The target is a cupin domain-containing protein from the Terrabacteria group.

Target sequence: MSTYPSFQRINLKDLYQRITDDYQNFIVNEVDESCMHLAVMTGTYPWHRHPDADELFLVLEGELIIEFKEHEAVTLHPYEIFTIPAGIIHRTRTTQRSVNLCFEHTQATTEFV

Starting binder sequence: QELIIELSDEDQAALKAIIRQAAEQAASAGDASDSEMERVIKHLLQKYFHKAFGGNYSPDEQREIVKNMFEEALELARELRRQ

All structures and binding effects described here are computed predictions that would need to be confirmed by experiment.

## Mutant 1: D31K, K51R

In the starting binder, loop residue D31 has no stable target contact, and K51 on helix 2 lies against target Q107. Once both mutations are introduced, the predicted interaction strengthens, making this mutant the incumbent, the design to beat. K31 stays off the interface, while R51 keeps Q107 and hydrogen-bonds to the target backbone at T106 and A108. Its branched guanidinium group plausibly suits this loop's carbonyls.

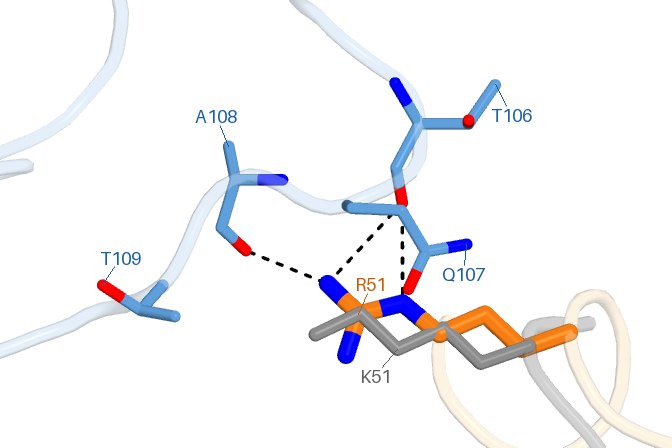
K51R near target T106, Q107 and A108, with the old side chain gray, the new one orange and target residues blue. Each close-up shows one of several predicted models, with close polar atoms joined by dashes; the description keeps to bonds found in a majority of the models.

## Mutant 2: R39T, R51Q

Binder R39, on helix 2, touches target Y23 and G43 and bonds to the T42 and T44 backbone; R51 holds the T106–A108 loop. Predicted binding is essentially unchanged, and the incumbent stays. T39 rests against target Y23 and Y45, and Q51 keeps only the T106 bond, suggesting that neither arginine is indispensable.

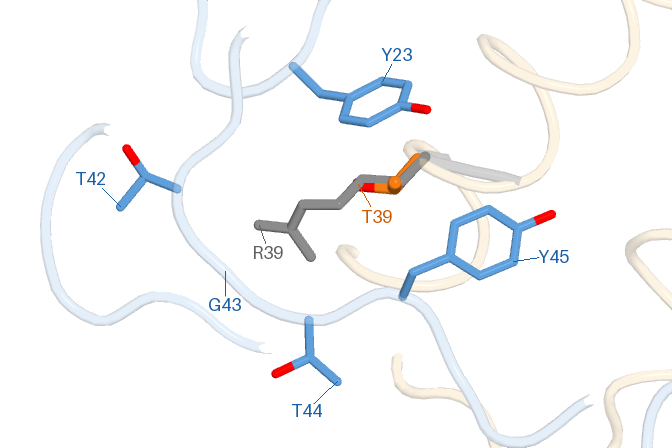
R39T near target Y23 and T42–Y45.

## Mutant 3: H50K, S58N

Binder H50, on helix 2, contacts target S2 and I27 and hydrogen-bonds to E30; loop residue S58 grazes T3. The expected effect on affinity is detrimental, so neither mutation is kept. K50 touches target Y4 and I27 without pairing with E30, N58 is unengaged, and binder P59 loses target Y4. Flexible lysine may fit this site less well than a ring.

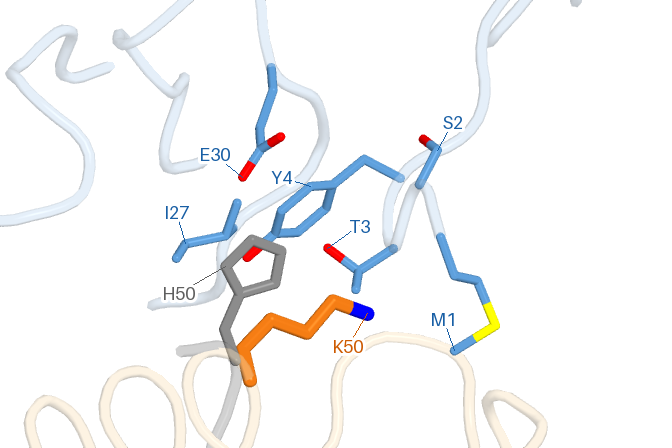
H50K near target Y4, I27 and E30.

## Mutant 4: S35Q, R39F, P59V

Binder S35, on helix 2, makes no lasting contact, R39 bonds to the target backbone, and P59 on helix 3 touches target T3 and Y4. With these mutations, the modelled interaction strengthens, giving a new incumbent. Q35 bonds to the target T44 backbone, F39 spreads across D22, Y23 and M41–T44, and V59 meets F26. Added nonpolar packing probably helps, though the contributions cannot be separated.

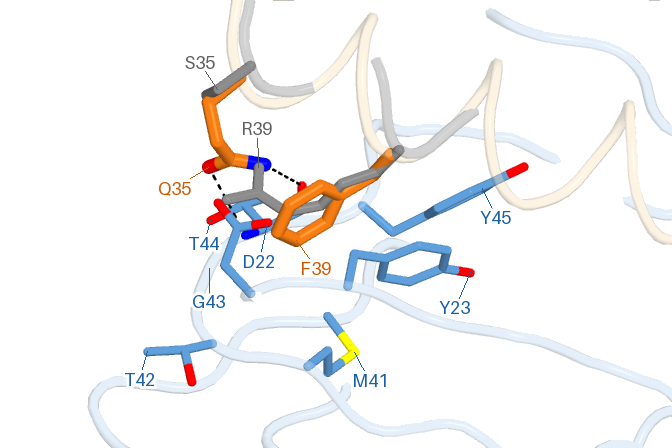
R39F and S35Q near target D22, Y23 and M41–Y45.

## Mutant 5: F39Y, G55A

Binder F39 covers the target patch around Y23, and loop residue G55 brushes target S2 and Y4. Computed binding stays about level, and the incumbent remains. Y39 bonds to the target backbone at D22 and T42 but loses M41 and T44, while A55 is unengaged. The new bonds may merely offset lost packing.

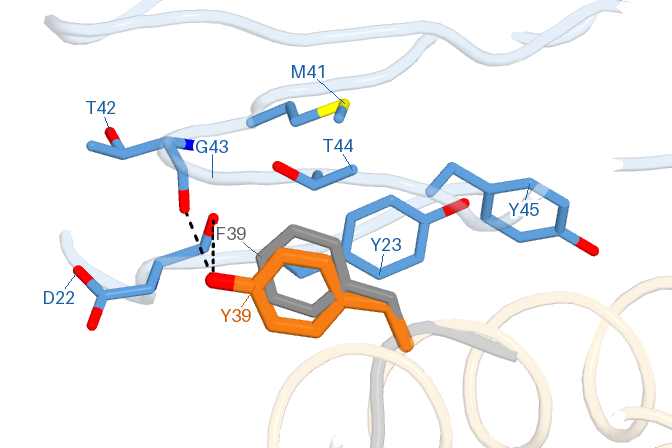
F39Y near target D22, Y23 and M41–Y45.

## Mutant 6: Q25H, E36H, K42Y, H43L

Binder Q25, on helix 1, contacts target T110 and F112. On helix 2, E36 touches target T44 and P46, K42 pairs with D22, and H43 hydrogen-bonds to Y45. The predicted effect on affinity is strongly detrimental, and the set is discarded. Both new histidines preserve their predecessors' contacts. Y42 trades the salt bridge for a bond to target Q24, and L43 cannot hydrogen-bond to Y45. That missing polar contact is a plausible cause, although binder A32, Q35 and R51 also lose contacts.

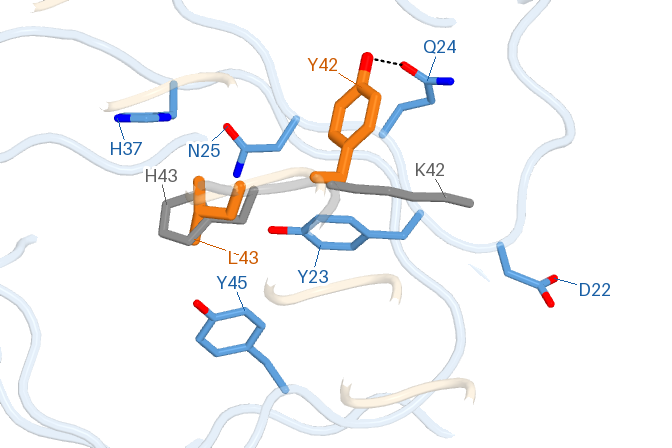
H43L and K42Y near target D22–N25 and Y45.

## Mutant 7: Q35M, N56D, V59A

Binder Q35 bonds to target T44, loop residue N56 skims S2, and V59 rests on F26. Once these are mutated, the predicted interaction weakens, so the incumbent stands. M35 only grazes target D22, and D56 and A59 have no stable partner. Alanine is probably too short to reach target F26.

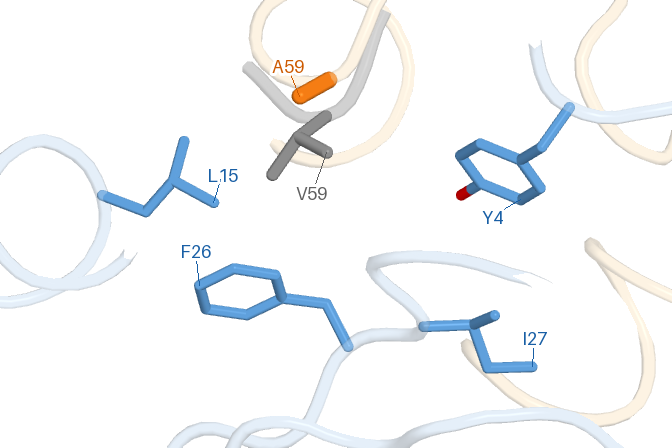
V59A near target L15, F26 and I27.

## Mutant 8: H43N, H50Y, V59I, Q62R

Binder H43 and H50 hydrogen-bond to target Y45 and E30, respectively; on helix 3, V59 touches F26 and Q62 bonds to Y4. Predicted binding improves, and this mutant becomes the incumbent. N43 and Y50 preserve the Y45 and E30 bonds, R62 bonds to the target I27 backbone, and I59 reaches L15, F26 and V28. Fuller coverage of this hydrophobic patch is a likely contributor, though it is not tested alone.

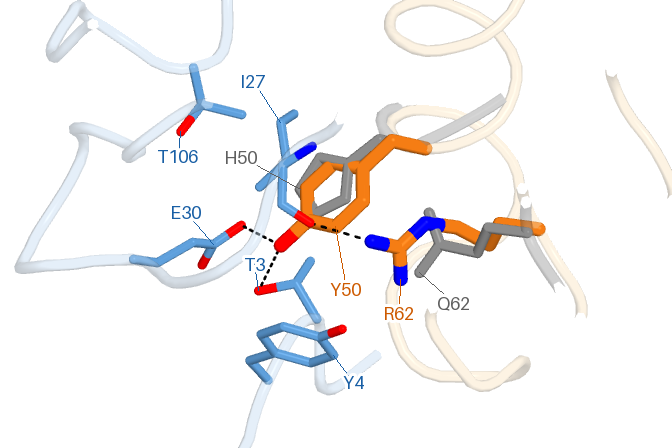
H50Y and Q62R near target Y4, I27 and E30.

## Mutant 9: Q46H, N56K

Binder Q46, on helix 2, lies against target N25 and F26, and N56 brushes M1. No appreciable effect on affinity is expected, and neither mutation is adopted. H46 keeps the same partners, apparently substituting well for glutamine, while K56 is unengaged.

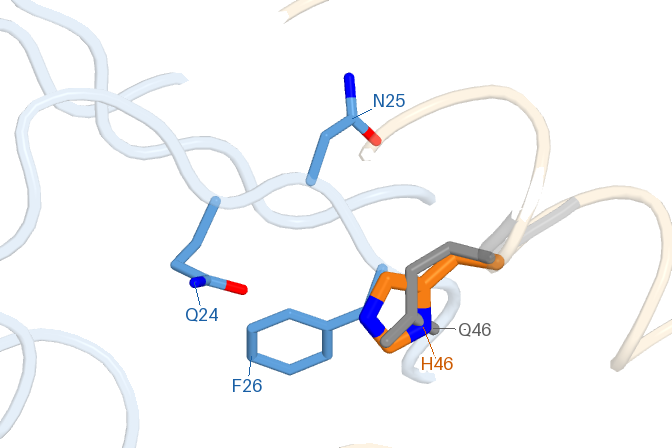
Q46H near target Q24, N25 and F26.

## Mutant 10: K42I, N56K

Binder K42 rests on target Y23, and N56 is peripheral. After both mutations, the modelled interaction persists much as before, leaving the incumbent in place. I42 also meets Y23 and K56 has no partner, so this contact seems to need no positive charge.

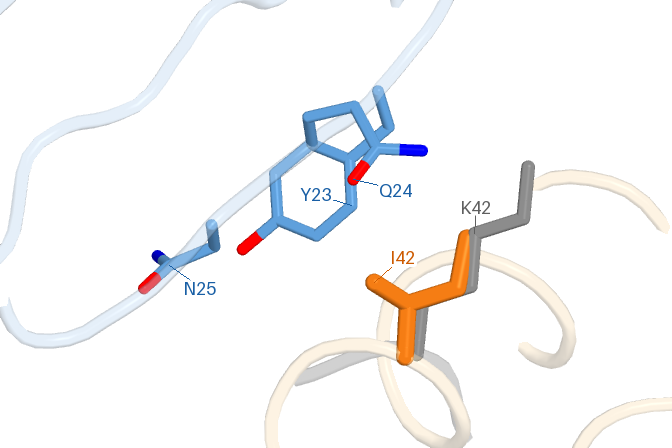
K42I near target Y23, Q24 and N25.

## Mutant 11: Q1G, Q46H

The binder's terminal Q1 is off the interface, and Q46 touches target N25 and F26. Predicted binding is about the same, so the incumbent is retained. G1 makes no contact and H46 again reproduces glutamine's packing, consistent with a tolerant position.

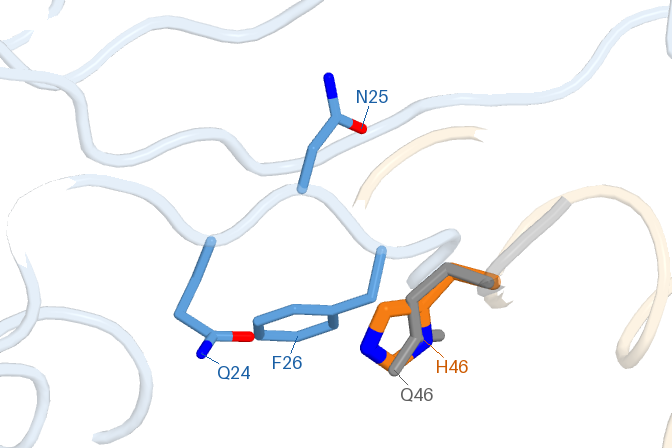
Q46H beside target Q24–F26.

## Mutant 12: Q35K, K42T, Q46H, F53L

On binder helix 2, Q35 bonds to target T44, K42 touches Y23, Q46 touches N25 and F26, and F53 grazes M1. The expected effect on affinity is negligible, and the incumbent stays. T42 and H46 keep the old partners, and L53 has none. K35 forms a salt bridge with target D22, perhaps compensating for the lost backbone bond.

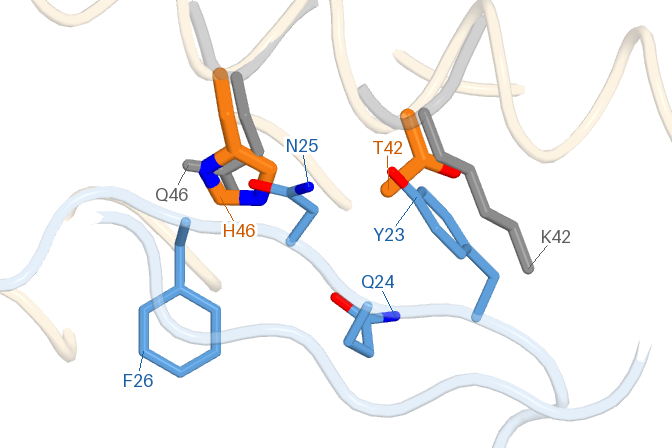
Q46H and K42T near target Y23–F26.

## Mutant 13: Q35T, G54L, N56T, R62L

Binder Q35 and R62 bond to the target backbone at T44 and I27, respectively, while loop residues G54 and N56 skim its N-terminus. With these mutations, the predicted interaction holds roughly steady, and none is kept. Both bonds disappear, and T56 remains peripheral. L54 meets target M1, L62 meets F26, and binder Q46 bonds to target N25, I27 and H37, so gains may balance losses.

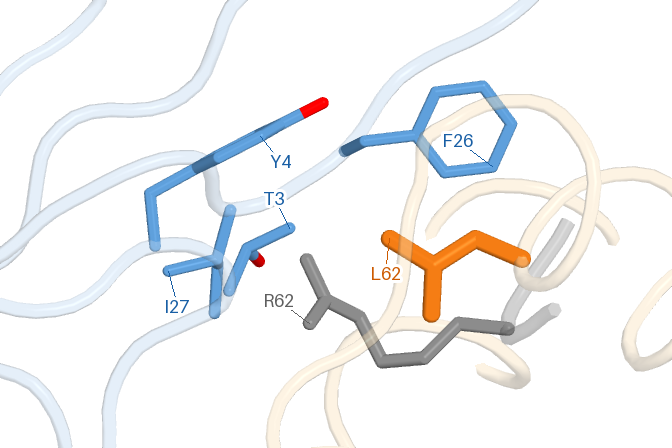
R62L near target F26 and I27.

## Mutant 14: N43H, N56K, R63F

Binder N43 bonds to target Y45, N56 brushes M1, and R63 on helix 3 touches I19 and F26 near the like-charged R18. Computed binding is essentially unchanged, and the incumbent remains. H43 keeps the Y45 bond, K56 is unengaged, and F63 contacts target Q24 and F26. Any relief of repulsion may be cancelled by binder I59 losing target F26.

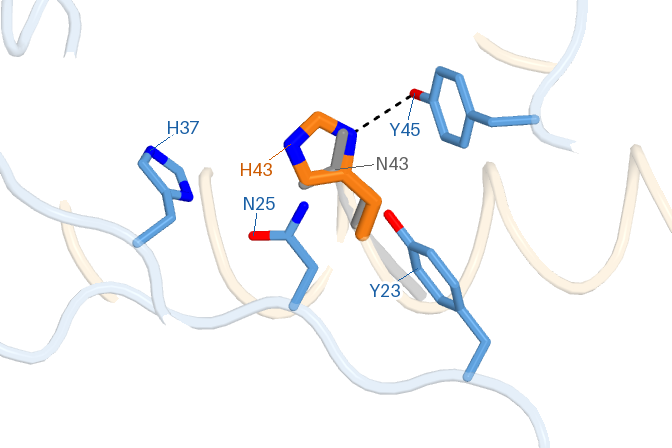
N43H near target Y23, N25 and Y45.

## Mutant 15: K47T, R51L

Binder K47, on helix 2, touches target H37 and forms a salt bridge with E104; R51 bonds to the T106–A108 loop. The predicted effect on affinity is strongly detrimental, and the pair is dropped. The binder adopts a different pose, with T47 bonded to the target N25 backbone and both new residues against F26. Removing both long, charged side chains together may leave this end of the helix unanchored.

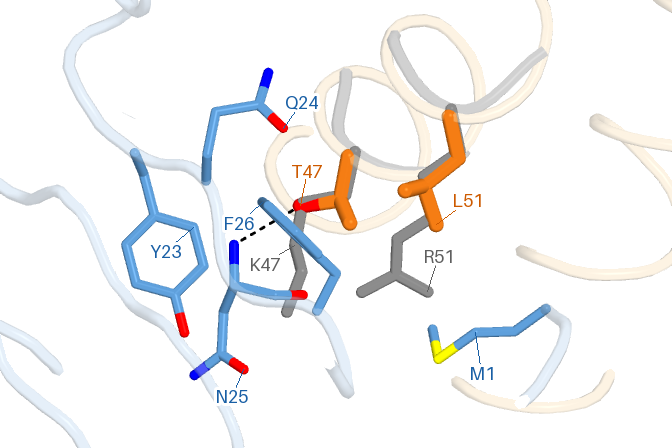
K47T and R51L near target Y23–F26, with the previous binder superimposed on the mutant's pose.

## Mutant 16: Q35M, V40I, L44Y, I59A

On binder helix 2, Q35 bonds to target T44, V40 sits against Y45, P46 and F112, and L44 grazes F112; I59 covers the F26 patch. Once these are mutated, the modelled interaction weakens sharply, and the incumbent stands. M35 makes only glancing contact, and Y44 and A59 are unengaged. I40 keeps its partners, but binder Q25, A32 and E36 lose contacts. Lost packing at 59 and crowding at 40 could both contribute.

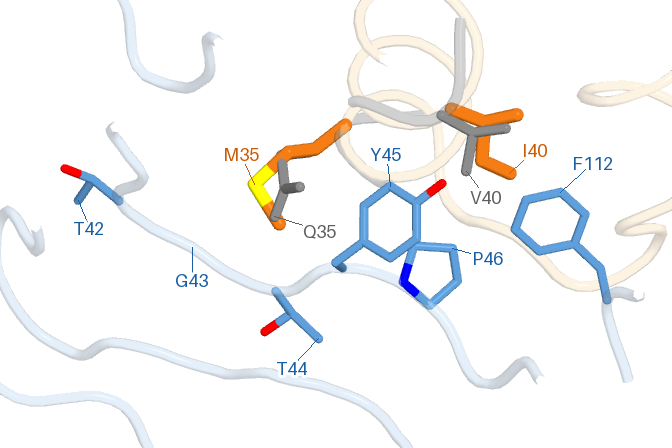
V40I and Q35M near target T42–P46 and F112.

## Mutant 17: Y50S, R51L, D60L

Binder Y50 contacts target I27 and E30, R51 holds the T106–A108 loop, and D60 on helix 3 pairs with R18. Predicted binding is about unchanged, so the incumbent is retained. S50 keeps target I27 and bonds to Y4, L51 only skims the surface, and L60 is unengaged. Binder K47 loses target E104, while K42 gains a salt bridge with D22 and N43 a bond to N25. These contacts do not readily explain the tolerance, but R51L alone seems unlikely to account for mutant 15.

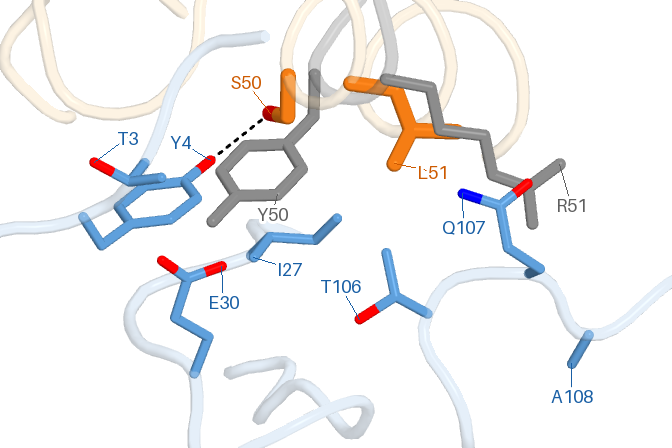
Y50S and R51L near target Y4, I27, E30 and T106–A108.

## Final design and target preferences

Mutant 8 is the best design overall, with a confidently modelled interface and far better predicted binding than the start. It carries D31K, S35Q, R39F, H43N, H50Y, K51R, P59I and Q62R.

Final binder sequence: QELIIELSDEDQAALKAIIRQAAEQAASAGKASDQEMEFVIKNLLQKYFYRAFGGNYSIDERREIVKNMFEEALELARELRRQ

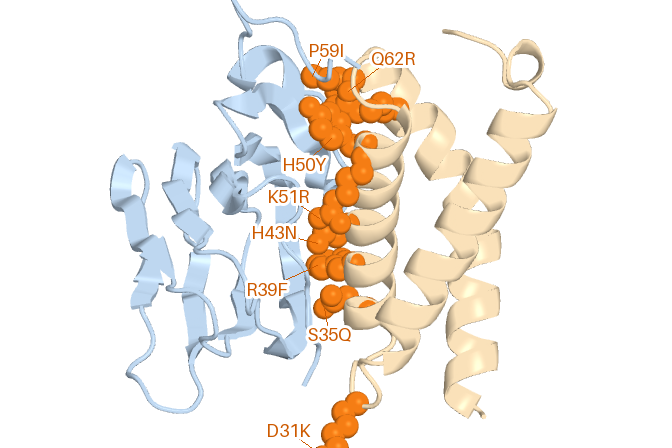
The final complex, with the target pale blue, the binder pale orange and side chains that differ from the start as orange spheres.

The predictions favor an interface carried by binder helix 2 and supported by helix 3, although combined mutations leave individual roles inferred. Binder position 59 suits a branched hydrophobic residue, ideally isoleucine, against target L15, F26 and V28. Position 39 suits an aromatic ring beside target Y23, and 43 an asparagine or histidine that can bond to Y45. Lysine at 47 and arginine at 51 complement target E104 and the adjacent loop backbone, and tyrosine at 50 fits I27 and E30, though none of these contacts appears essential by itself. Binder Q25, A29, A32, E36 and V40 cover the target surface around P46 and F112 and are best left alone. Positions 35, 42, 46, 56 and 62 accept some variation.

The predictions argue against alanine at 59, leucine at 43, lysine at 50 and replacing K47 and R51 together. Methionine at 35 and added bulk at 40 and 44 also warrant caution, as they appear only in mutants predicted to bind more weakly.